Q: The target is the divalent-cation tolerance protein CutA: MNEDYIMVLCSAPDSTEAENIAEQILEQKLAACITMQPNVYSFYHWHGEVQKDREVLMMIKTRGQLFDELNQAIKRMHSYETPEIIALPVKDGDRQYLSWIDQVT

The starting binder is a nanobody, numbered sequentially along its chain: QVQLQESGGGLVQAGGSLRLSCAASGSTDRIKYTGWYRQAPGKEREQVAGIYESDIIFYADSVKGRFTISRDNDTVYLQMNSLKPEDTAVYYCAARLSTKIAGGSKNYYWGQGTQVTVSS

This is the structural model for those sequences.
């Protein structure tokens, strides 16, 4: 994705893994900010049945050009072989906030 | 299935050292992450250190520079140096297995815990 700014949605199985991922991607300057929503429920198809799991939703703000590197960094830590990692384009944002994303990545 | 057995806890004077071991058995080839957690009386359980199969390592701020996590085959170690009374807790080993798809969160296995007591 080549949008200037993106929000990446990523589900983690618990807060330990979400926090570990967040620390690593911030340390590598692959993200400016991660907002986490604990206690979300994910319903999904698995072996012909609907499953329900309690997870943590990560909302990762970063530059679009960093997506591929961010994706690989998350996958090195994520306990799912095929984790949910989806980028949404930031259509617009506060100019100072977006400039800050550039400064810290 | 995975079974975890902790060992190495005990009583030690402040400033001393202990080495905890977590031996894993069962489907150990699927372990993605092994962590050490602790719970002191009246407090919530907290991650102390963790190691991924990729050798990425994490430490809680309260133990950085004092504790070292490592792995040798199916055993994960926590070397605890410069121990403080605040480190007194039951220490638990936990492992999370790799799953195929997003949302499969139930593959987290815990040991029984080992007591660490640091006296002044």
């Amino acid at each position: 994705m080549n949008e200037d700014y993106i929000m990446v949605l990523c589900s983690a199985p618990d807060s330990t893994e979400a926090e570990n991922i967040a620390e690593q991607i911030l340390e590598q300057k692959l993200a400016a900010c991660i907002t986490m929503q604990p206690n979300v429920y994910s319903f999904y198809h698995w072996h012909g049945e609907v499953q329900k799991d309690r997870e943590v939703l990560m909302m990762i703000k970063t530059r679009g050009q960093l997506f591929d590197e961010l994706n690989q960094a998350i996958k090195r830590m994520h306990s799912y072989e095929t984790p949910e990692i989806i980028a949404l384009p930031v259509k617009d944002g506060d100019r100072q906030y977006l400039s800050w994303i550039d400064q810290v990545t | 299935q995975v079974q975890l057995q902790e060992s190495g806890g005990g009583l030690v004077q402040a400033g001393g050292s202990l080495r905890l071991s977590c031996a894993a058995s069962g489907s150990t080839d699927r372990i993605k992450y092994t962590g050490w957690y602790r719970q002191a009386p009246g407090k919530e359980r907290e991650q102390v250190a963790g190691i991924y199969e990729s050798d990425i390592i994490f430490y809680a701020d309260s133990v950085k520079g004092r504790f070292t996590i490592s792995r040798d085959n199916d055993t994960v170690y926590l070397q605890m140096n410069s121990l403080k009374p605040e480190d007194t807790a039951v220490y638990y080993c936990a492992a999370r297995l790799s799953t195929k798809i997003a949302g499969g969160s139930k593959n987290y296995y815990w040991g029984q815990g080992t007591q660490v007591t640091v006296s002044s």

A: Every structure and effect described here comes from prediction rather than measurement, and real binding may differ.

Q: Is T99N, in the binder's CDR3, a favourable mutation for binding the target?

A: No, it is predicted to be unfavourable. Asparagine trades threonine's hydroxyl and methyl groups for an amide. Neither this variant nor the starting design has a reliable modelled position on CutA, so contacts cannot explain the loss.

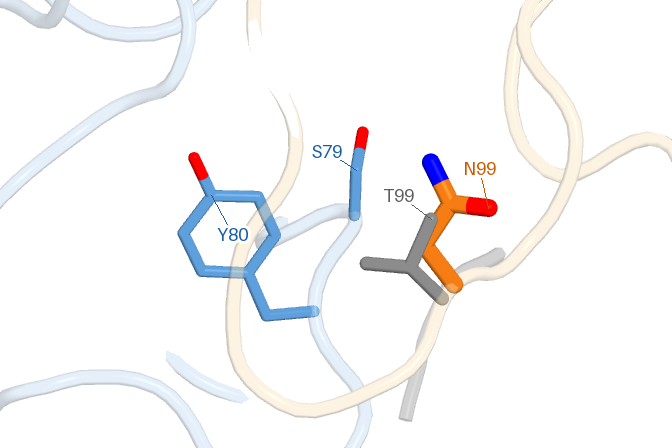
T99N near the target's S79 and Y80, with the old side chain in gray, the new one in orange and target residues in blue. Only one of the repeated predictions is pictured each time, with dashes for its possible hydrogen bonds; the text goes by what most predictions agree on, which may be fewer bonds.

Q: What is your best estimate for F58D+T99I: does it strengthen, weaken or preserve binding?

A: It weakens binding, by this estimate. An acid replaces an aromatic ring in CDR2, while CDR3 loses a hydroxyl. The placement remains uncertain, and the two effects cannot be separated.

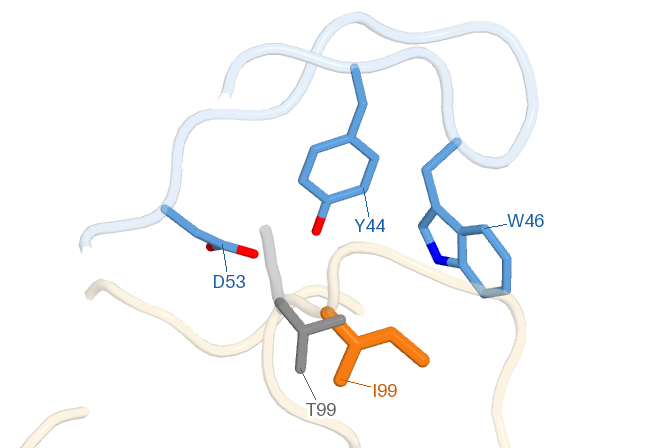
T99I near the target's Y44, W46 and D53, with the old binder laid onto the new pose.

Q: Evaluate the effect of F58Y+T99H on the binder's affinity.

A: Predicted affinity decreases. Both new side chains are rings able to hydrogen-bond, but no dependable interface emerges to show how they fit. The starting design stays the best so far.

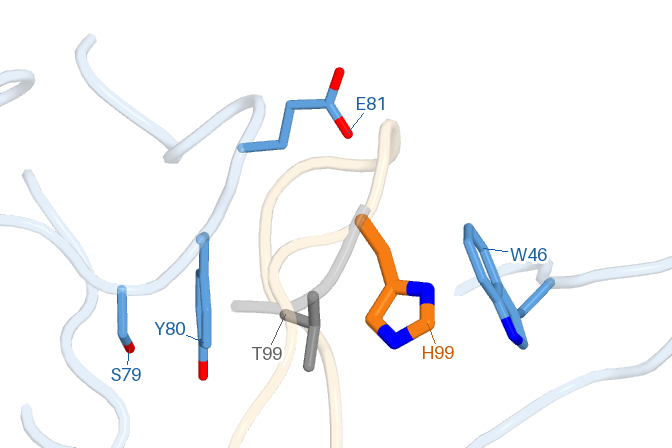
T99H with the target's W46, S79, Y80 and E81.

Q: Would G103L, in CDR3, be a favourable change?

A: No, the prediction is unfavourable. Leucine adds bulk and removes some of glycine's backbone freedom. Either could matter, though the complex is too uncertain to tell.

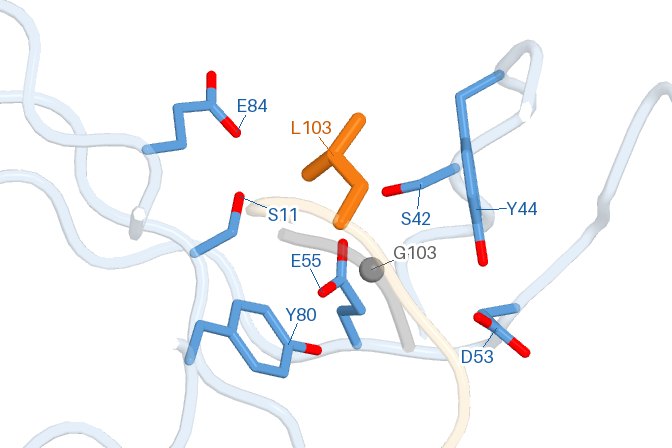
G103L among target residues including Y44, D53, E55 and Y80.

Q: Would you expect A102G+S105G to strengthen, weaken or preserve binding?

A: I would expect it to weaken binding. This makes four consecutive glycines in CDR3, and so flexible a stretch may be costly to order. That is only an inference, as there are no trustworthy contacts to check.

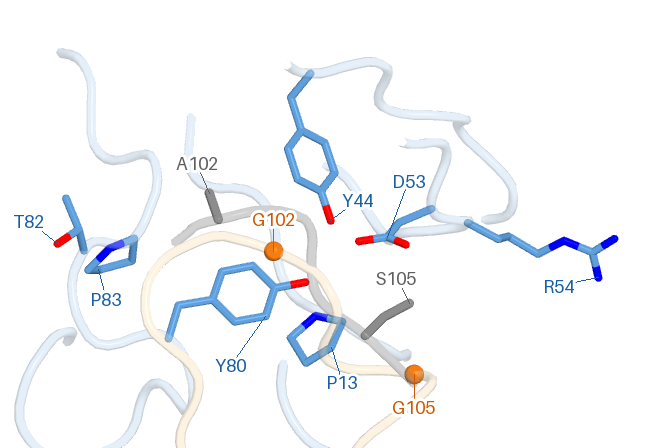
A102G+S105G among target residues including Y44, D53, Y80 and T82.

Q: How does Y33I+F58N affect affinity?

A: Computed affinity decreases. CDR1 and CDR2 each lose an aromatic ring, and with it a broad packing surface. The binding arrangement is still unresolved, and neither mutation can be blamed individually.

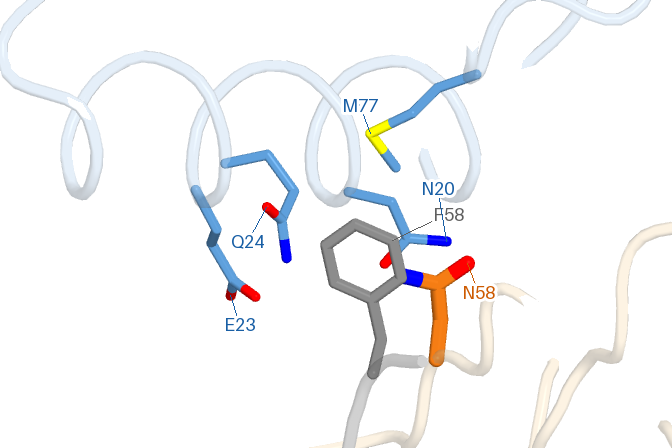
F58N beside the target's N20, E23, Q24 and M77.

Q: Is G104P, in CDR3, favourable for binding?

A: No, it is modelled as unfavourable. The most flexible residue becomes the most constrained. Stiffening a loop helps only if it holds a useful shape, and no convincing bound shape appears here.

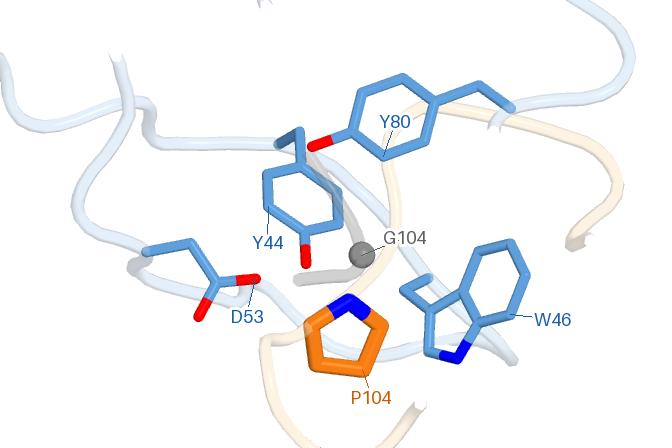
G104P with the target's Y44, W46, D53 and Y80.

Q: Does I56W+G104V strengthen, weaken or preserve binding, by your estimate?

A: By this estimate, it weakens binding. The mutations add nonpolar bulk to CDR2 and CDR3, yet the nanobody finds no clear seat on the target, leaving the cause open.

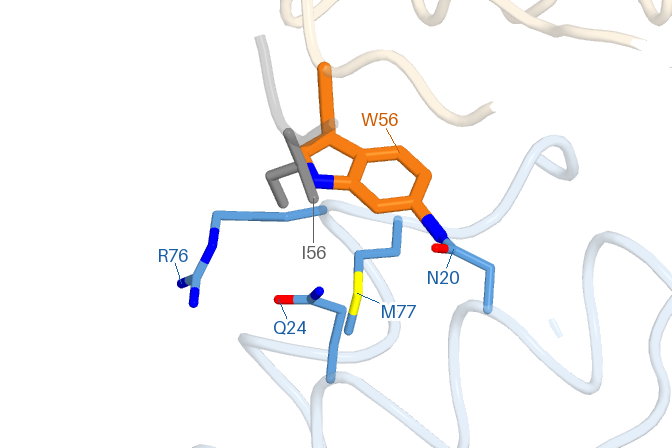
I56W near the target's N20, Q24, R76 and M77.

Q: Evaluate the effect of A102W on affinity.

A: Affinity is predicted to decrease. A methyl group in CDR3 becomes a large double ring, which needs considerable room. Whether crowding is responsible cannot be read from such an uncertain complex.

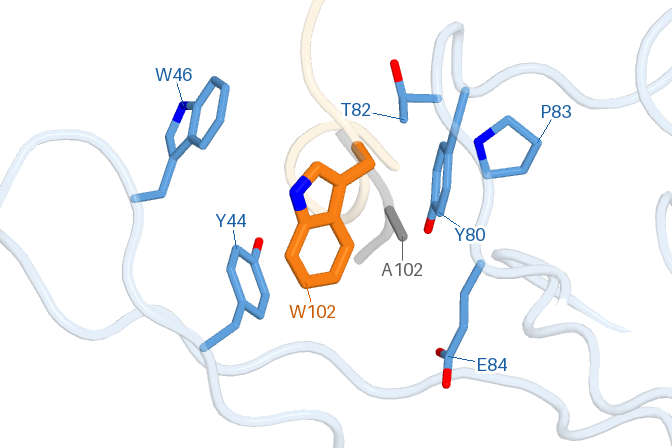
A102W among target residues including Y44, W46, Y80 and T82.

Q: Could you say whether F58H+G103L is favourable?

A: It is predicted to be unfavourable. G103L also lost ground alone, and a smaller, more polar ring at binder position 58 does not rescue it. No reliable contacts show why.

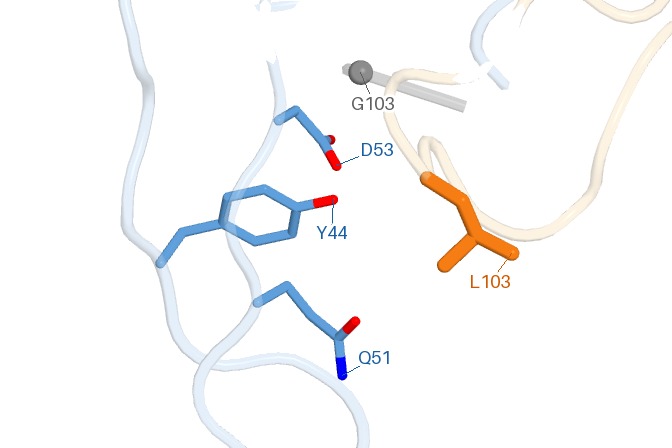
G103L near the target's Y44, Q51 and D53, with the old binder laid onto the new pose.

Q: What is your estimate for F58Y alone: stronger, weaker or preserved binding?

A: Weaker, by this estimate. The only addition is a hydroxyl on the CDR2 ring, so the loss belongs to that change, although the unsettled placement offers no structural reason.

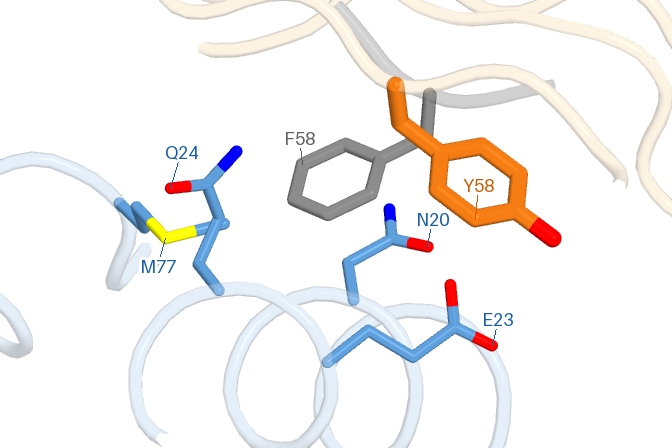
F58Y beside the target's N20, E23, Q24 and M77.

Q: What does I56F+F58W do to affinity?

A: Modelled affinity decreases. Two nearby CDR2 side chains grow into larger aromatics. They may be hard to accommodate together, but no credible interface is available to confirm that.

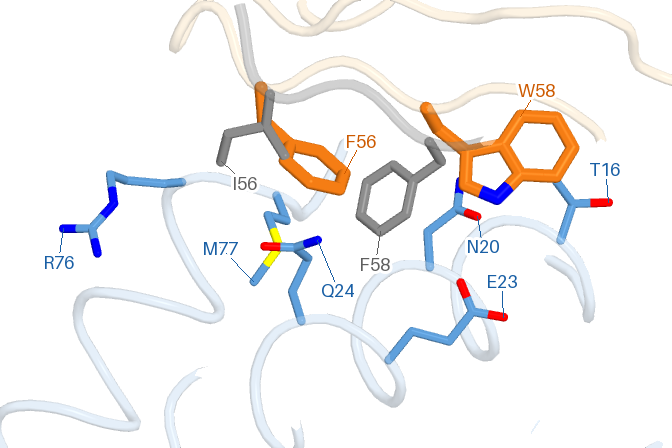
I56F+F58W among target residues including N20, Q24, R76 and M77.

Q: Is Y52V+S98Y a favourable change?

A: No, it is computed to be unfavourable. CDR2 gives up a tyrosine and CDR3 gains one. With the binder's position still in doubt, the loss cannot be traced to either.

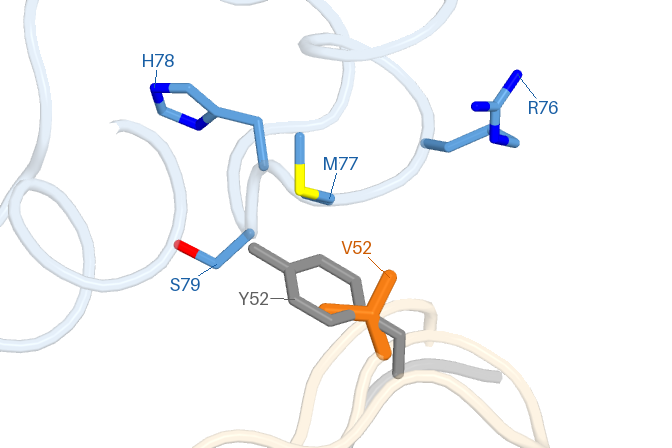
Y52V near the target's R76, M77, H78 and S79, with the old binder laid onto the new pose.

Q: Do you estimate that Y33D strengthens, weakens or preserves binding?

A: It is expected to weaken binding. A large CDR1 aromatic becomes a short, negatively charged side chain. Again there are no dependable contacts to interpret, and the starting design remains the best so far.

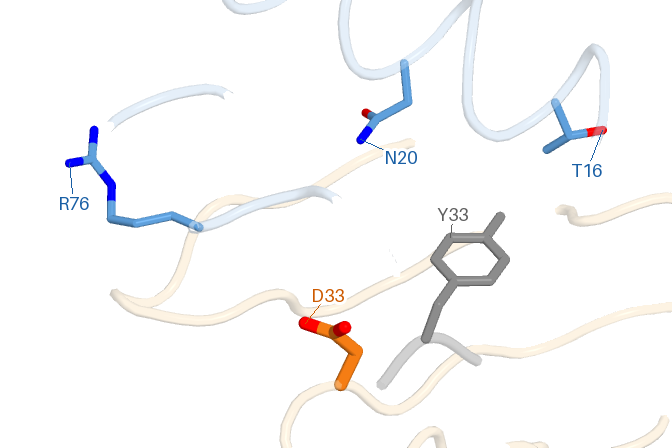
Y33D with the target's T16, N20 and R76.

Q: Evaluate the effect of F58V+I101M on affinity.

A: Predicted affinity increases, and the nanobody now takes up a credible position on CutA. In CDR2, V58 rests against N20 on a target helix. In CDR3, M101 lies against W46 on a target strand.

Methionine is flexible, and its sulfur pairs well with aromatic rings, which may suit that tryptophan. Valine is compact and nonpolar, unlike the rings and polar side chains tried at 58, and may fit more easily against the helix. The earlier design gives no reliable contacts for comparison, and neither mutation appears alone, so the credit goes to the pair. Both are carried forward in the best design so far.

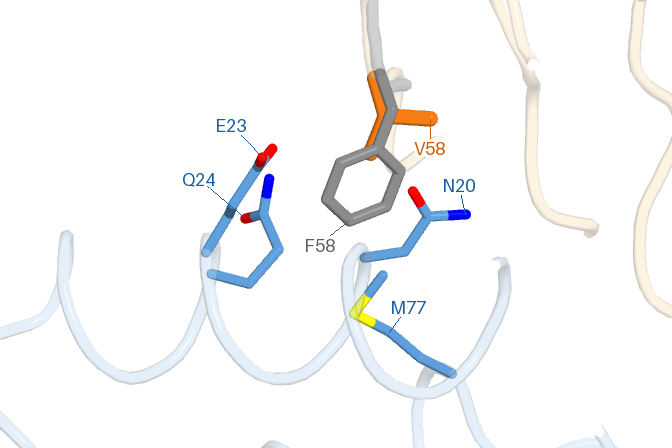
F58V beside the target's N20, E23, Q24 and M77.

Q: On that background, is K100P+A102G favourable for binding?

A: Yes, it is predicted to be favourable. The binder's K100 hydrogen-bonds to the target's T82 through its backbone, with no steady role for its charge. P100 keeps the backbone-to-backbone bond with T82, extends that pairing to the target's E81 and sets its ring against W46. Proline may therefore both hold CDR3 in a useful shape and supply nonpolar surface.

The binder's A102 only grazes the target's Y80, T82 and E84, and G102 is similarly peripheral, near Y44, D53 and Y80. The contacts point toward proline, but the mutations are not separated, and A102G was also part of an earlier losing pair. Both are kept in the new best design so far.

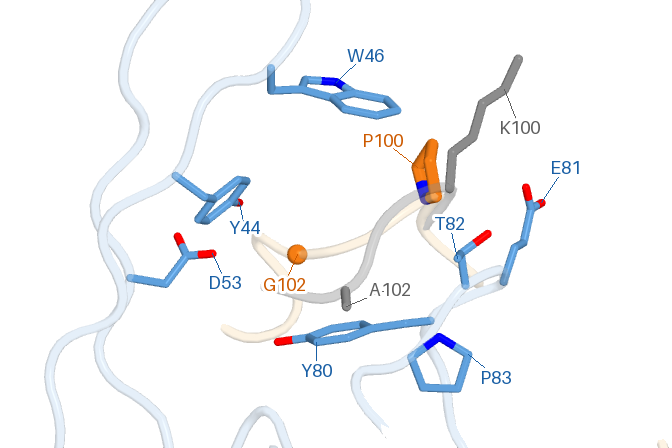
K100P+A102G among target residues including W46, Y80, E81 and T82.

Q: What is your best estimate for Y108F: does it strengthen, weaken or preserve binding?

A: It roughly preserves binding, by this estimate. Y108, in the binder's CDR3, only brushes the target's D14 and T16, and F108 has no lasting contact with the target. The hydroxyl seems to contribute little. The best design so far keeps its tyrosine.

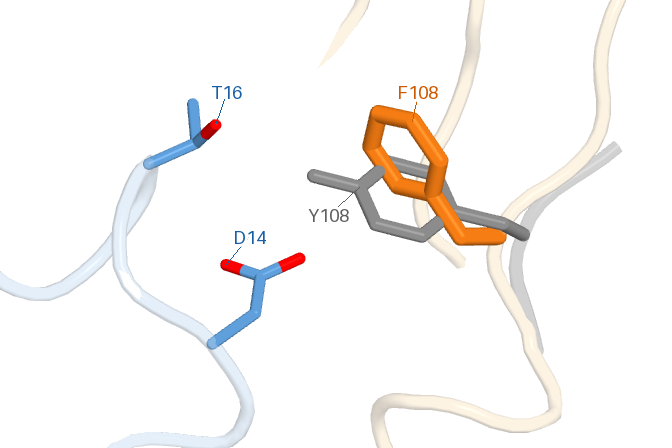
Y108F near the target's D14 and T16.

Q: Evaluate the effect of Y108L on affinity.

A: Computed affinity increases. Where the binder's Y108 skims the target's D14 and T16, L108 skims only D14, so direct contacts do not explain the gain. Since removing just the hydroxyl makes no clear difference, replacing the ring with a smaller aliphatic group may help CDR3 settle. Y108L is kept.

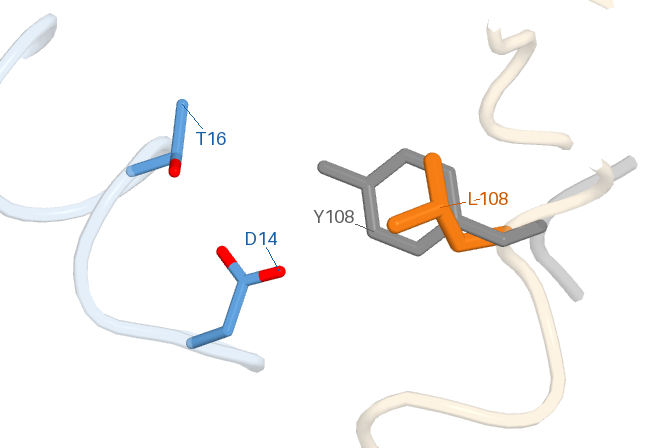
Y108L near the target's D14 and T16.

Q: Which design is best overall?

A: The one carrying F58V+K100P+I101M+A102G+Y108L. It is predicted to bind far better than the starting design, though its modelled interface is only moderately certain.

Its sequence is: QVQLQESGGGLVQAGGSLRLSCAASGSTDRIKYTGWYRQAPGKEREQVAGIYESDIIVYADSVKGRFTISRDNDTVYLQMNSLKPEDTAVYYCAARLSTPMGGGSKNLYWGQGTQVTVSS

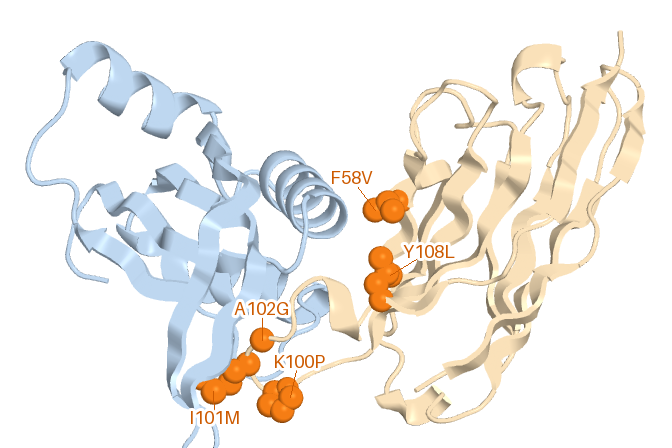
The whole final complex, with the target in pale blue, the binder in pale orange and side chains that differ from the start as orange spheres.

Q: What does this target want from a binder?

A: The predictions favour a CDR3 that pairs its backbone with a target loop: the binder's T99 bonds to S79 and E81, and P100 to E81 and T82. Nonpolar side chains at P100 and M101 cover the target's W46, while the backbone of G103 bonds to its D53. A positive charge at binder R96 forms salt bridges with the target's D14 and E17, and the same arginine lies against P13 and S79.

Along the target's helices, the predictions favour modest nonpolar side chains mixed with hydrogen-bonding ones. The binder's V58 meets N20, and I56 meets Q24 and M77. Its Y52 hydrogen-bonds to N20 and leans on M77, while S54 bonds to the backbone of R76. The binder's K32 lies along M77, H78 and S79. From the framework, Y37 and Q47 cover the target's T16, with Q47 also bonding to N20. At the edge of the interface, binder position 108 does better with leucine than with an aromatic ring.

The predictions discourage larger aromatics at binder positions 56 and 58, polar replacements at 58, bulk or rigidity at 102 to 104, and replacing Y33, Y52 or T99. These warnings are tentative, because they come from variants without a reliable placement, many of which carry two mutations at once.